Q: The target is a PAS domain-containing protein from Marinobacter.

Target sequence: MQLLQQKDFKALVDNHPRAIMLSTTEPRIAYVNRMFRAVTGYQADEVLGEAPSLLSSGMHSSEFYQAMWDSIDHQGRWEGLIWNRRKNGETYPQWLTIYPVEHDDRRFYAGVFMDVGDITAGDERLASLAYYDPLTELPNRSLF

Starting minibinder: MIDDEDYDDDAIDVLQELFERLLEEYMEENGLTPAEAYERLRTRPARPVRDLLADVAILYGRLQ

Backbone model:
Amino acid sequence: MQLLQQKDFKALVDNHPRAIMLSTTEPRIAYVNRMFRAVTGYQADEVLGEAPSLLSSGMHSSEFYQAMWDSIDHQGRWEGLIWNRRKNGETYPQWLTIYPVEHDDRRFYAGVFMDVGDITAGDERLASLAYYDPLTELPNRSLF
Amino acid sequence: MIDDEDYDDDAIDVLQELFERLLEEYMEENGLTPAEAYERLRTRPARPVRDLLADVAILYGRLQ
Repeated sequence: MQLLQQKDFKALVDNHPRAIMLSTTEPRIAYVNRMFRAVTGYQADEVLGEAPSLLSSGMHSSEFYQAMWDSIDHQGRWEGLIWNRRKNGETYPQWLTIYPVEHDDRRFYAGVFMDVGDITAGDERLASLAYYDPLTELPNRSLF
Repeated sequence: MIDDEDYDDDAIDVLQELFERLLEEYMEENGLTPAEAYERLRTRPARPVRDLLADVAILYGRLQ
């Protein structure tokens, strides 16, 4: 497989229809794309170097986050629904996937997410499918 | 201290390494060539929330 040139890949990430964030292990936000800015309402200079917890709604327990990080460490990713908060103060649900990445002997975490607050407003049937895996009673969650 | 432009350049390399690793792992797990992996990912059933690998595979297929 031929690698994309970095300028082509940068355009793919910058214009990707999902919000993308990269964090260091401190944690500090190291990168955000255009969709991240549209969904959250933050500009890059407002979040770079800050902890990702600035996006927190305050609605999740420390146990929730510990289970998230345990899944990343043991299963190599976490995927699930999380409630976060935009710059304007509105809480909203997002579907978030977190990947650990090793680069130059440093560890990073990539967060990829979609705002799912409007799914129920647009189509009730589609919203039902978003919360169900028709093959099992359990949601299709790698974290369970 | 790393400024925004230094991190931005490094960050794209990190993300590219992630995308390529995820695609490579998918190929290895399924015994696929790159062409077979792109085809399978492009045609797999729609999900309400797509993962990053599917989006990358679709974009790579469009660059052909």

All structures and effects here come from comparing computed models, not from measurements.

Is binding lost with the binder substitutions L18D/L23F/L52H?

A: Yes, predicted binding declines, so the start remains the running best. The pose shifts: binder residue 23 moves from target M1 to L4, and residue 52 from target H16 to M114. D18 stays against target Y99 and V101 and adds a hydrogen bond to Y99, which may not repay the cost of burying a charge.

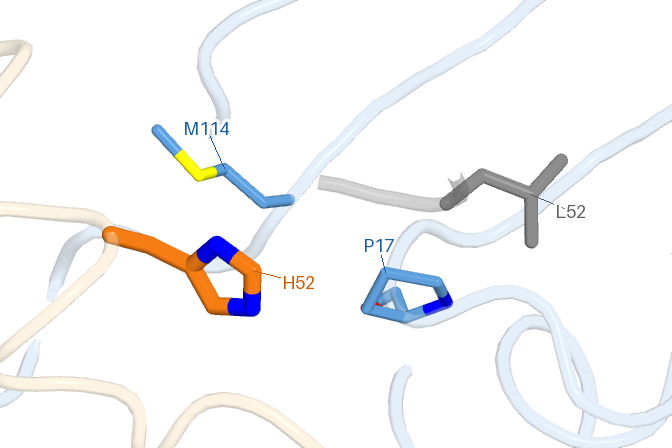
L52H near target P17 and M114, with the old binder laid onto the new pose, the old side chain gray, the new one orange and target residues blue. The close-ups each come from a single predicted structure, whose polar contacts are dashed; the text goes by what most predictions agree on, which may be fewer bonds.

Q: Predict the consequence of E17V/L23K for target engagement.

A: Probably weaker engagement. In the running best, E17 hydrogen-bonds to target H103 and L23 rests on target M1. The mutant cannot be placed reliably, so contacts cannot show which change hurts.

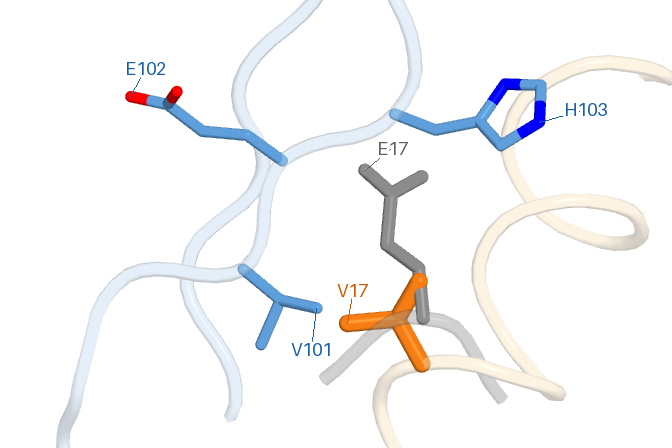
E17V beside target V101, E102 and H103.

Q: Does L15H/E17R/Y38G strengthen binding to the target?

A: No, predicted binding gets much weaker, with no dependable pose. Binder L15 normally sits among target F9, I20 and Y31, where polar histidine probably fits poorly. E17R also reverses the charge beside target H103, and glycine may destabilize the binder's second helix, although Y38 makes no steady target contact.

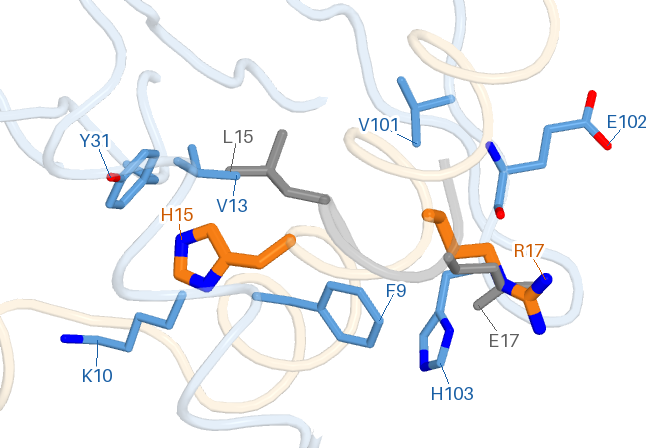
L15H and E17R with target F9, Y31 and H103.

Q: How's binding affected by I12A/V14A/Q16N?

A: Very negatively in the prediction, and the pose becomes uncertain. Three side chains on the binder's first helix shrink: I12 against target Q6, F9, K10 and Y31; V14 against target L22, V101, H103 and F108; and Q16, which hydrogen-bonds to the target's L4 backbone. Lost reach and packing are plausible causes.

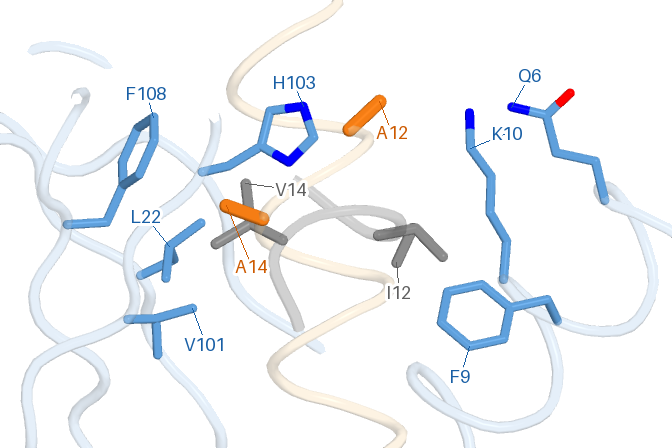
V14A and I12A with target F9, K10, L22, V101 and F108.

Q: Does the L15Y/P34L mutant hold on to the target more tightly?

A: Seemingly not; its predicted grip loosens greatly, and no clear arrangement emerges. Tyrosine may crowd the space binder L15 fills beside target F9 and Y31, but replacing P34, which touches target M1, could contribute too.

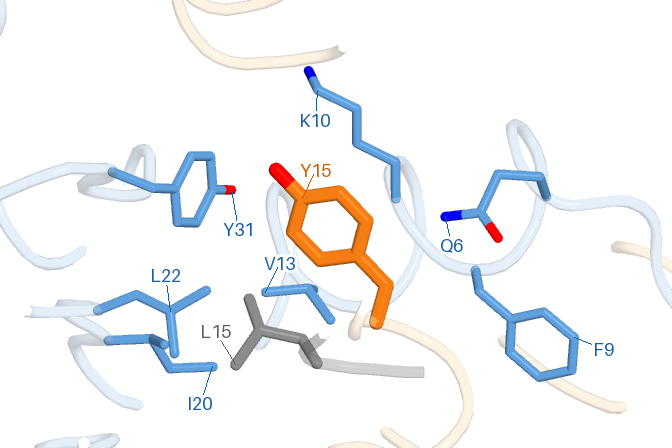
L15Y among target F9, I20, L22 and Y31.

Q: Evaluate Q16E/E20V: better binder, worse binder, or equivalent?

A: A far better binder, as modelled, and the new running best. Binder residue 16 gives up its hydrogen bond to the target's L4 backbone, but keeps target F9 and adds L3. V20 settles against that same L3, which E20 only grazed, and binder L59 gains target F9. Better nonpolar coverage of the target's N-terminal segment may explain this, though neither substitution is tested alone.

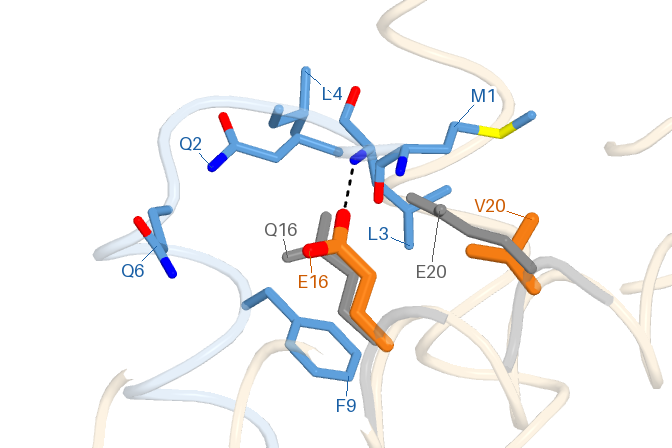
Q16E and E20V beside target L3, L4 and F9.

Q: Is binding lost with A11W/I12W?

A: Yes, predicted binding declines sharply. W11 leaves target Y31 for L22, A30 and F108, while W12 trades target F9 for V13. The pose shifts, separating binder L15 from target I20 and binder P48 from target M114. The two large rings seem to pry other contacts apart.

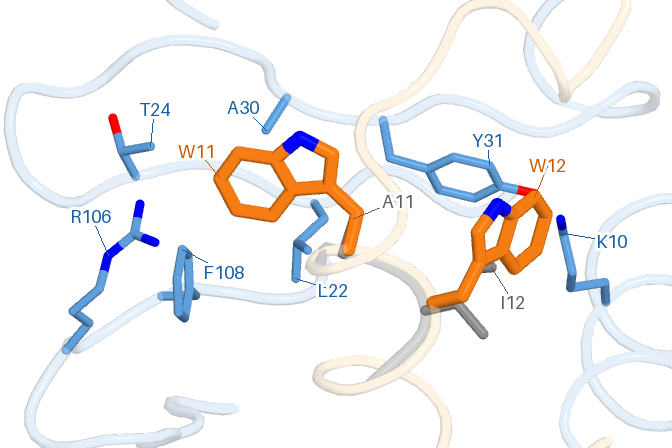
I12W and A11W with target K10, L22, Y31 and F108.

Q: What should A11K/L15M/L59I do to target engagement?

A: Probably much weaker engagement, with no trustworthy pose. Lysine brings length and charge where binder A11 meets target Y31. The other substitutions reshape two leucines that both touch target F9, so the blame cannot be divided.

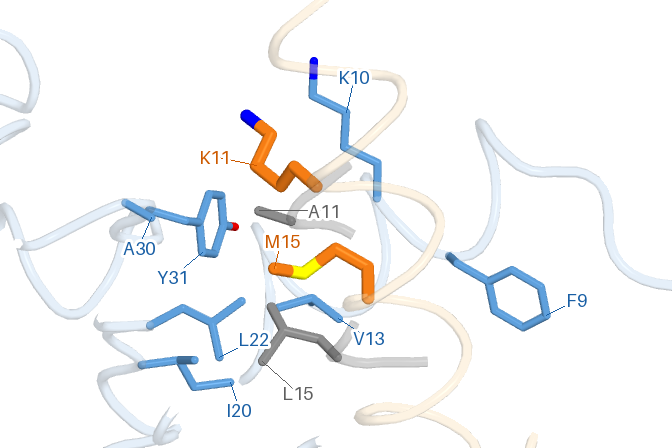
L15M and A11K with target F9, I20 and Y31.

Q: Does Y7H/P48M/V56W strengthen binding?

A: No, modelled binding gets far weaker. Binder P48 nestles among target R18, W95, V112, F113 and M114, whereas methionine only brushes R18 and M114, suggesting that the compact ring fits better. In the shifted pose, binder residue 7 also loses target A30 and L48, and residue 56 moves from target L12 to F9.

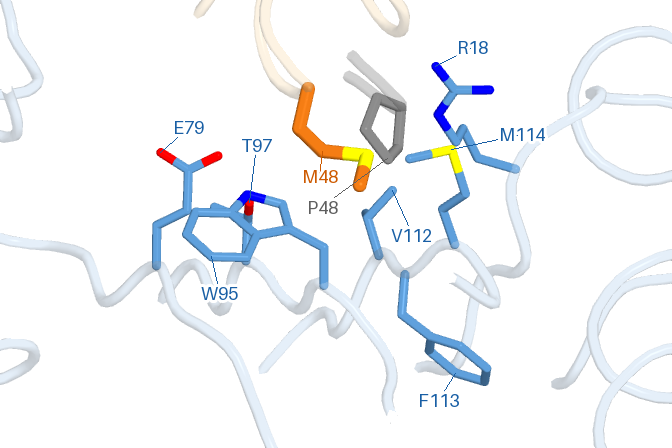
P48M with target R18, W95, V112, F113 and M114.

Q: How's binding affected by A11F/F19V?

A: Very negatively, according to the prediction. The mutant adds bulk against target Y31 and removes an aromatic ring that meets target F9 and V112. Crowding at one site and a gap at the other are plausible, but its placement is too uncertain to tell.

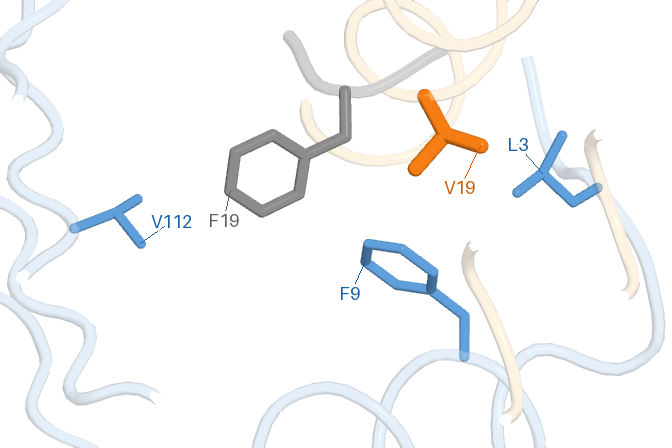
F19V near target L3, F9 and V112, with the mutant laid onto the earlier pose.

Q: Does the D8Q/V14H mutant hold on more tightly?

A: Seemingly not; its computed grip loosens a lot. H14 keeps target V101, H103 and F108 but exchanges L22 for E102, and binder L15 loses target I20 and Y31. Histidine may be too large or polar for valine's niche. Binder residue 8 goes from skimming target K10 and Y31 to touching L48.

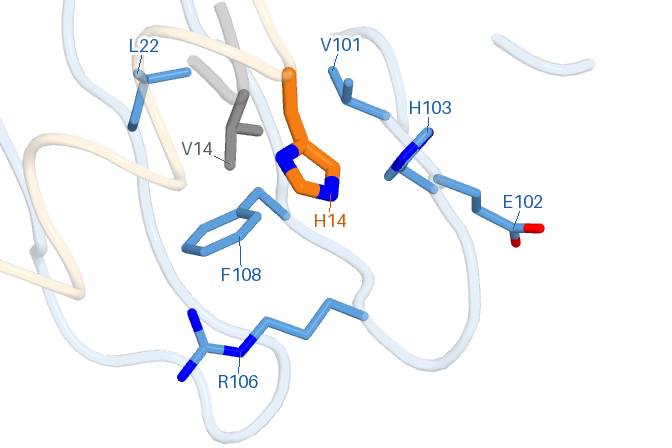
V14H with target L22, V101, E102, H103 and F108.

Q: Is E17R/L59N a better binder, a worse one, or equivalent?

A: A far worse binder is predicted, in a different pose. Binder residue 17 switches its hydrogen bond from target H103 to the E102 backbone. Residue 59 leaves target D8, F9 and L12 for W95, perhaps because asparagine poorly suits that largely nonpolar helix face.

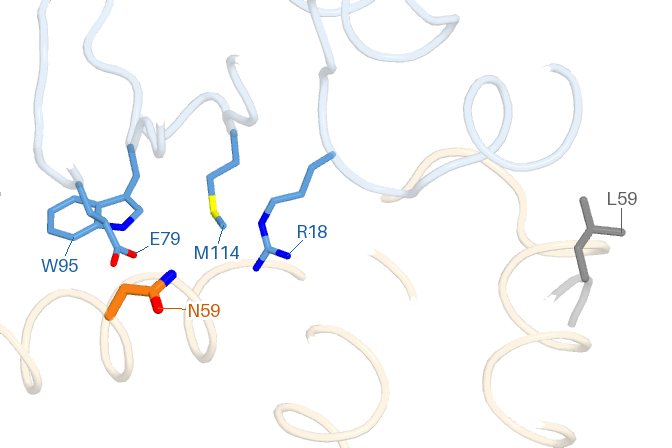
L59N near target W95, with the old binder laid onto the new pose.

Q: Is binding lost with L18W/V49Y/L59T?

A: Yes, predicted binding falls steeply, leaving no reliable pose. Binder L18 lies on target Y99 and V101, and V49 on target T97, Y99 and V112. Large aromatics may not fit against these strands, while threonine at 59 offers less nonpolar surface to target F9 and L12.

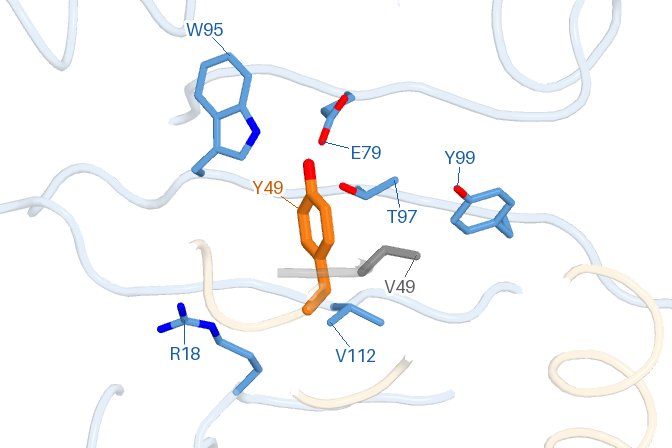
V49Y near target T97, Y99 and V112, with the mutant laid onto the earlier pose.

Q: Predict the consequence of E16Q/A46I for target engagement.

A: Probably stronger engagement, and this becomes the running best, retaining V20. The restored glutamine again hydrogen-bonds to the target's L4 backbone. In the binder's loop, A46 hardly reached target R18, whereas I46 lies against target R125 and L126 and makes a backbone hydrogen bond to S128. Either change could supply the gain.

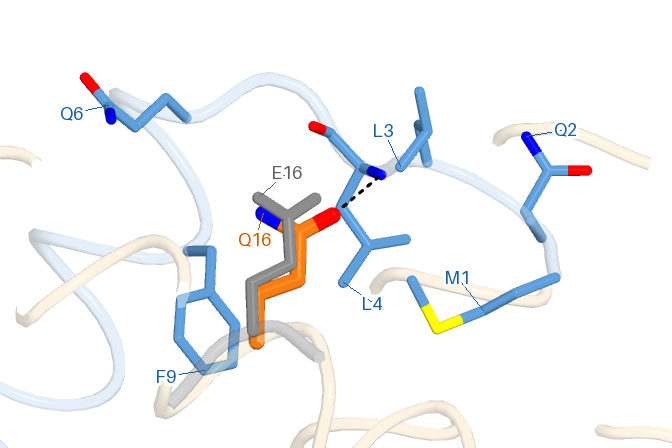
E16Q beside target L3, L4 and F9.

Q: Does L15Y/V20L/L59I strengthen binding?

A: No, binding is expected to get much weaker, and the pose is unresolved. Binder L15 now touches target F9, I20, L22 and Y31, and its replacement again accompanies a large drop, suggesting a close fit. However, binder V20 and L59, both against target L4, change too.

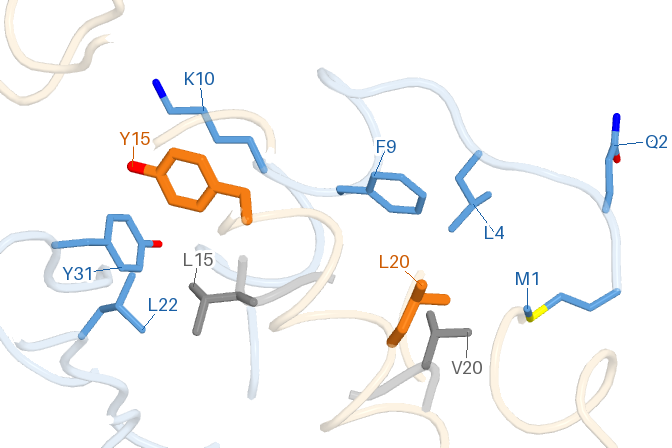
L15Y and V20L with target M1, L4, F9 and Y31.

Q: How's binding affected by E17I/V49A?

A: Very negatively in the model, which places the binder differently. I17 touches target V101 and H103 without glutamate's hydrogen bond. Binder residue 49 loses target T97, Y99, V112 and F144 and merely grazes D118, so alanine may be too small to anchor the third helix.

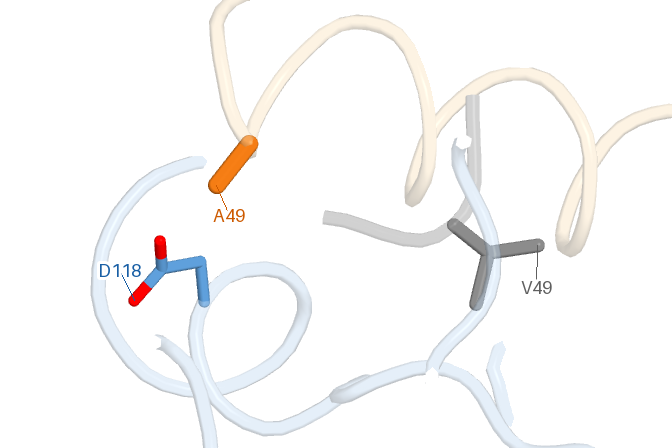
V49A near target D118, with the old binder laid onto the new pose.

Q: Does the D9T/L22N mutant hold on more tightly?

A: Seemingly not; its predicted grip loosens greatly. Binder L22 rests on target Y99 and F144, while asparagine hydrogen-bonds to target D133 in a shifted pose. That probably matters more than the change at binder residue 9, which loses only a faint contact with target Q6.

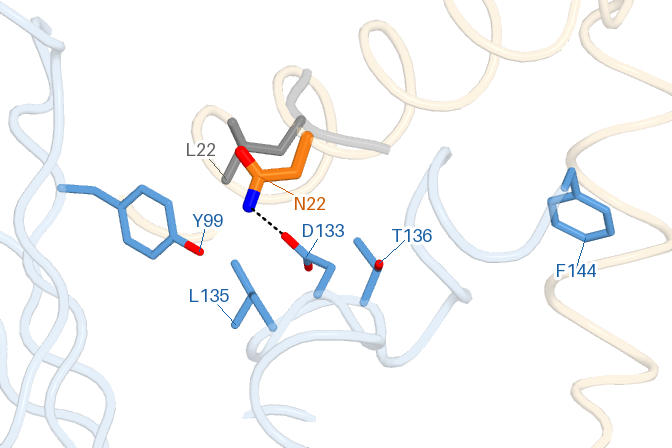
L22N with target Y99, D133 and F144.

Q: Evaluate E5D/E17I/R47N: better binder, worse binder, or equivalent?

A: A better binder by prediction, and all three substitutions are kept. Binder R47 lay against target W95; N47 instead hydrogen-bonds to target E79 and touches L129 and P134. I17 stays against target M1 and H103 without a hydrogen bond, and binder residue 5 has no steady contact either way. Since E17I is tolerated here, V49A is the likelier cause of the E17I/V49A drop.

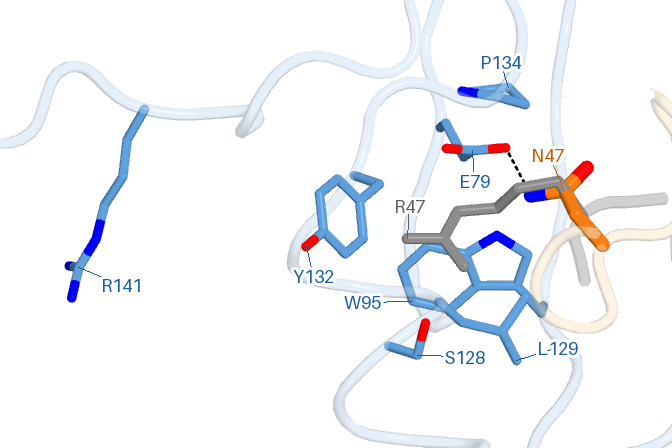
R47N with target E79, W95, L129 and P134.

Q: Which design is best overall, and what does this target want from a binder?

A: The best carries E5D/E17I/E20V/A46I/R47N and is predicted to bind far better than the start, with a confidently modelled interface.

Final sequence: MIDDDDYDDDAIDVLQILFVRLLEEYMEENGLTPAEAYERLRTRPINPVRDLLADVAILYGRLQ

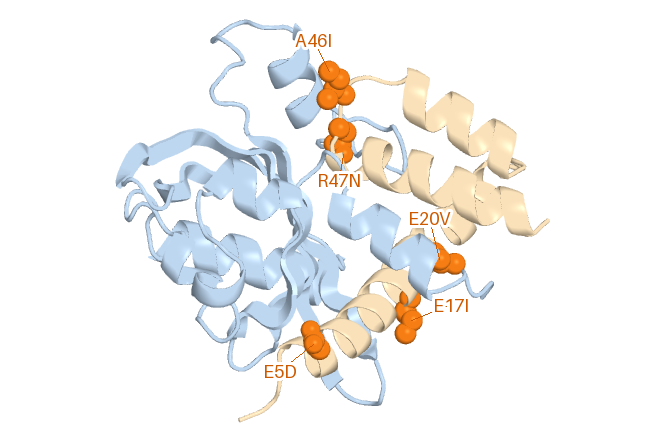
The whole final complex, with the target pale blue, the binder pale orange and side chains that differ from the start as orange spheres.

The predictions favor a closely fitted nonpolar face on the binder's first helix: small A11 against target Y31; I12, L15 and F19 around target F9; V14 beside target V101 and F108; and L18 and L22 on target Y99. On the third helix, they favor compact P48 and V49 against the target's strands, and L59 beside target L12.

Around that core, they favor nonpolar V20 at the target's N-terminus, with Q16 hydrogen-bonding to the backbone there, although glutamate is also tolerated. In the binder's loop they favor nonpolar I46, finally against target M114, and polar N47 reaching target E79.

They disfavor crowding the core with new aromatics, trimming it to alanine, or making it polar or charged, even when a hydrogen bond forms. Because every mutant combines substitutions, these preferences at single positions remain inferences.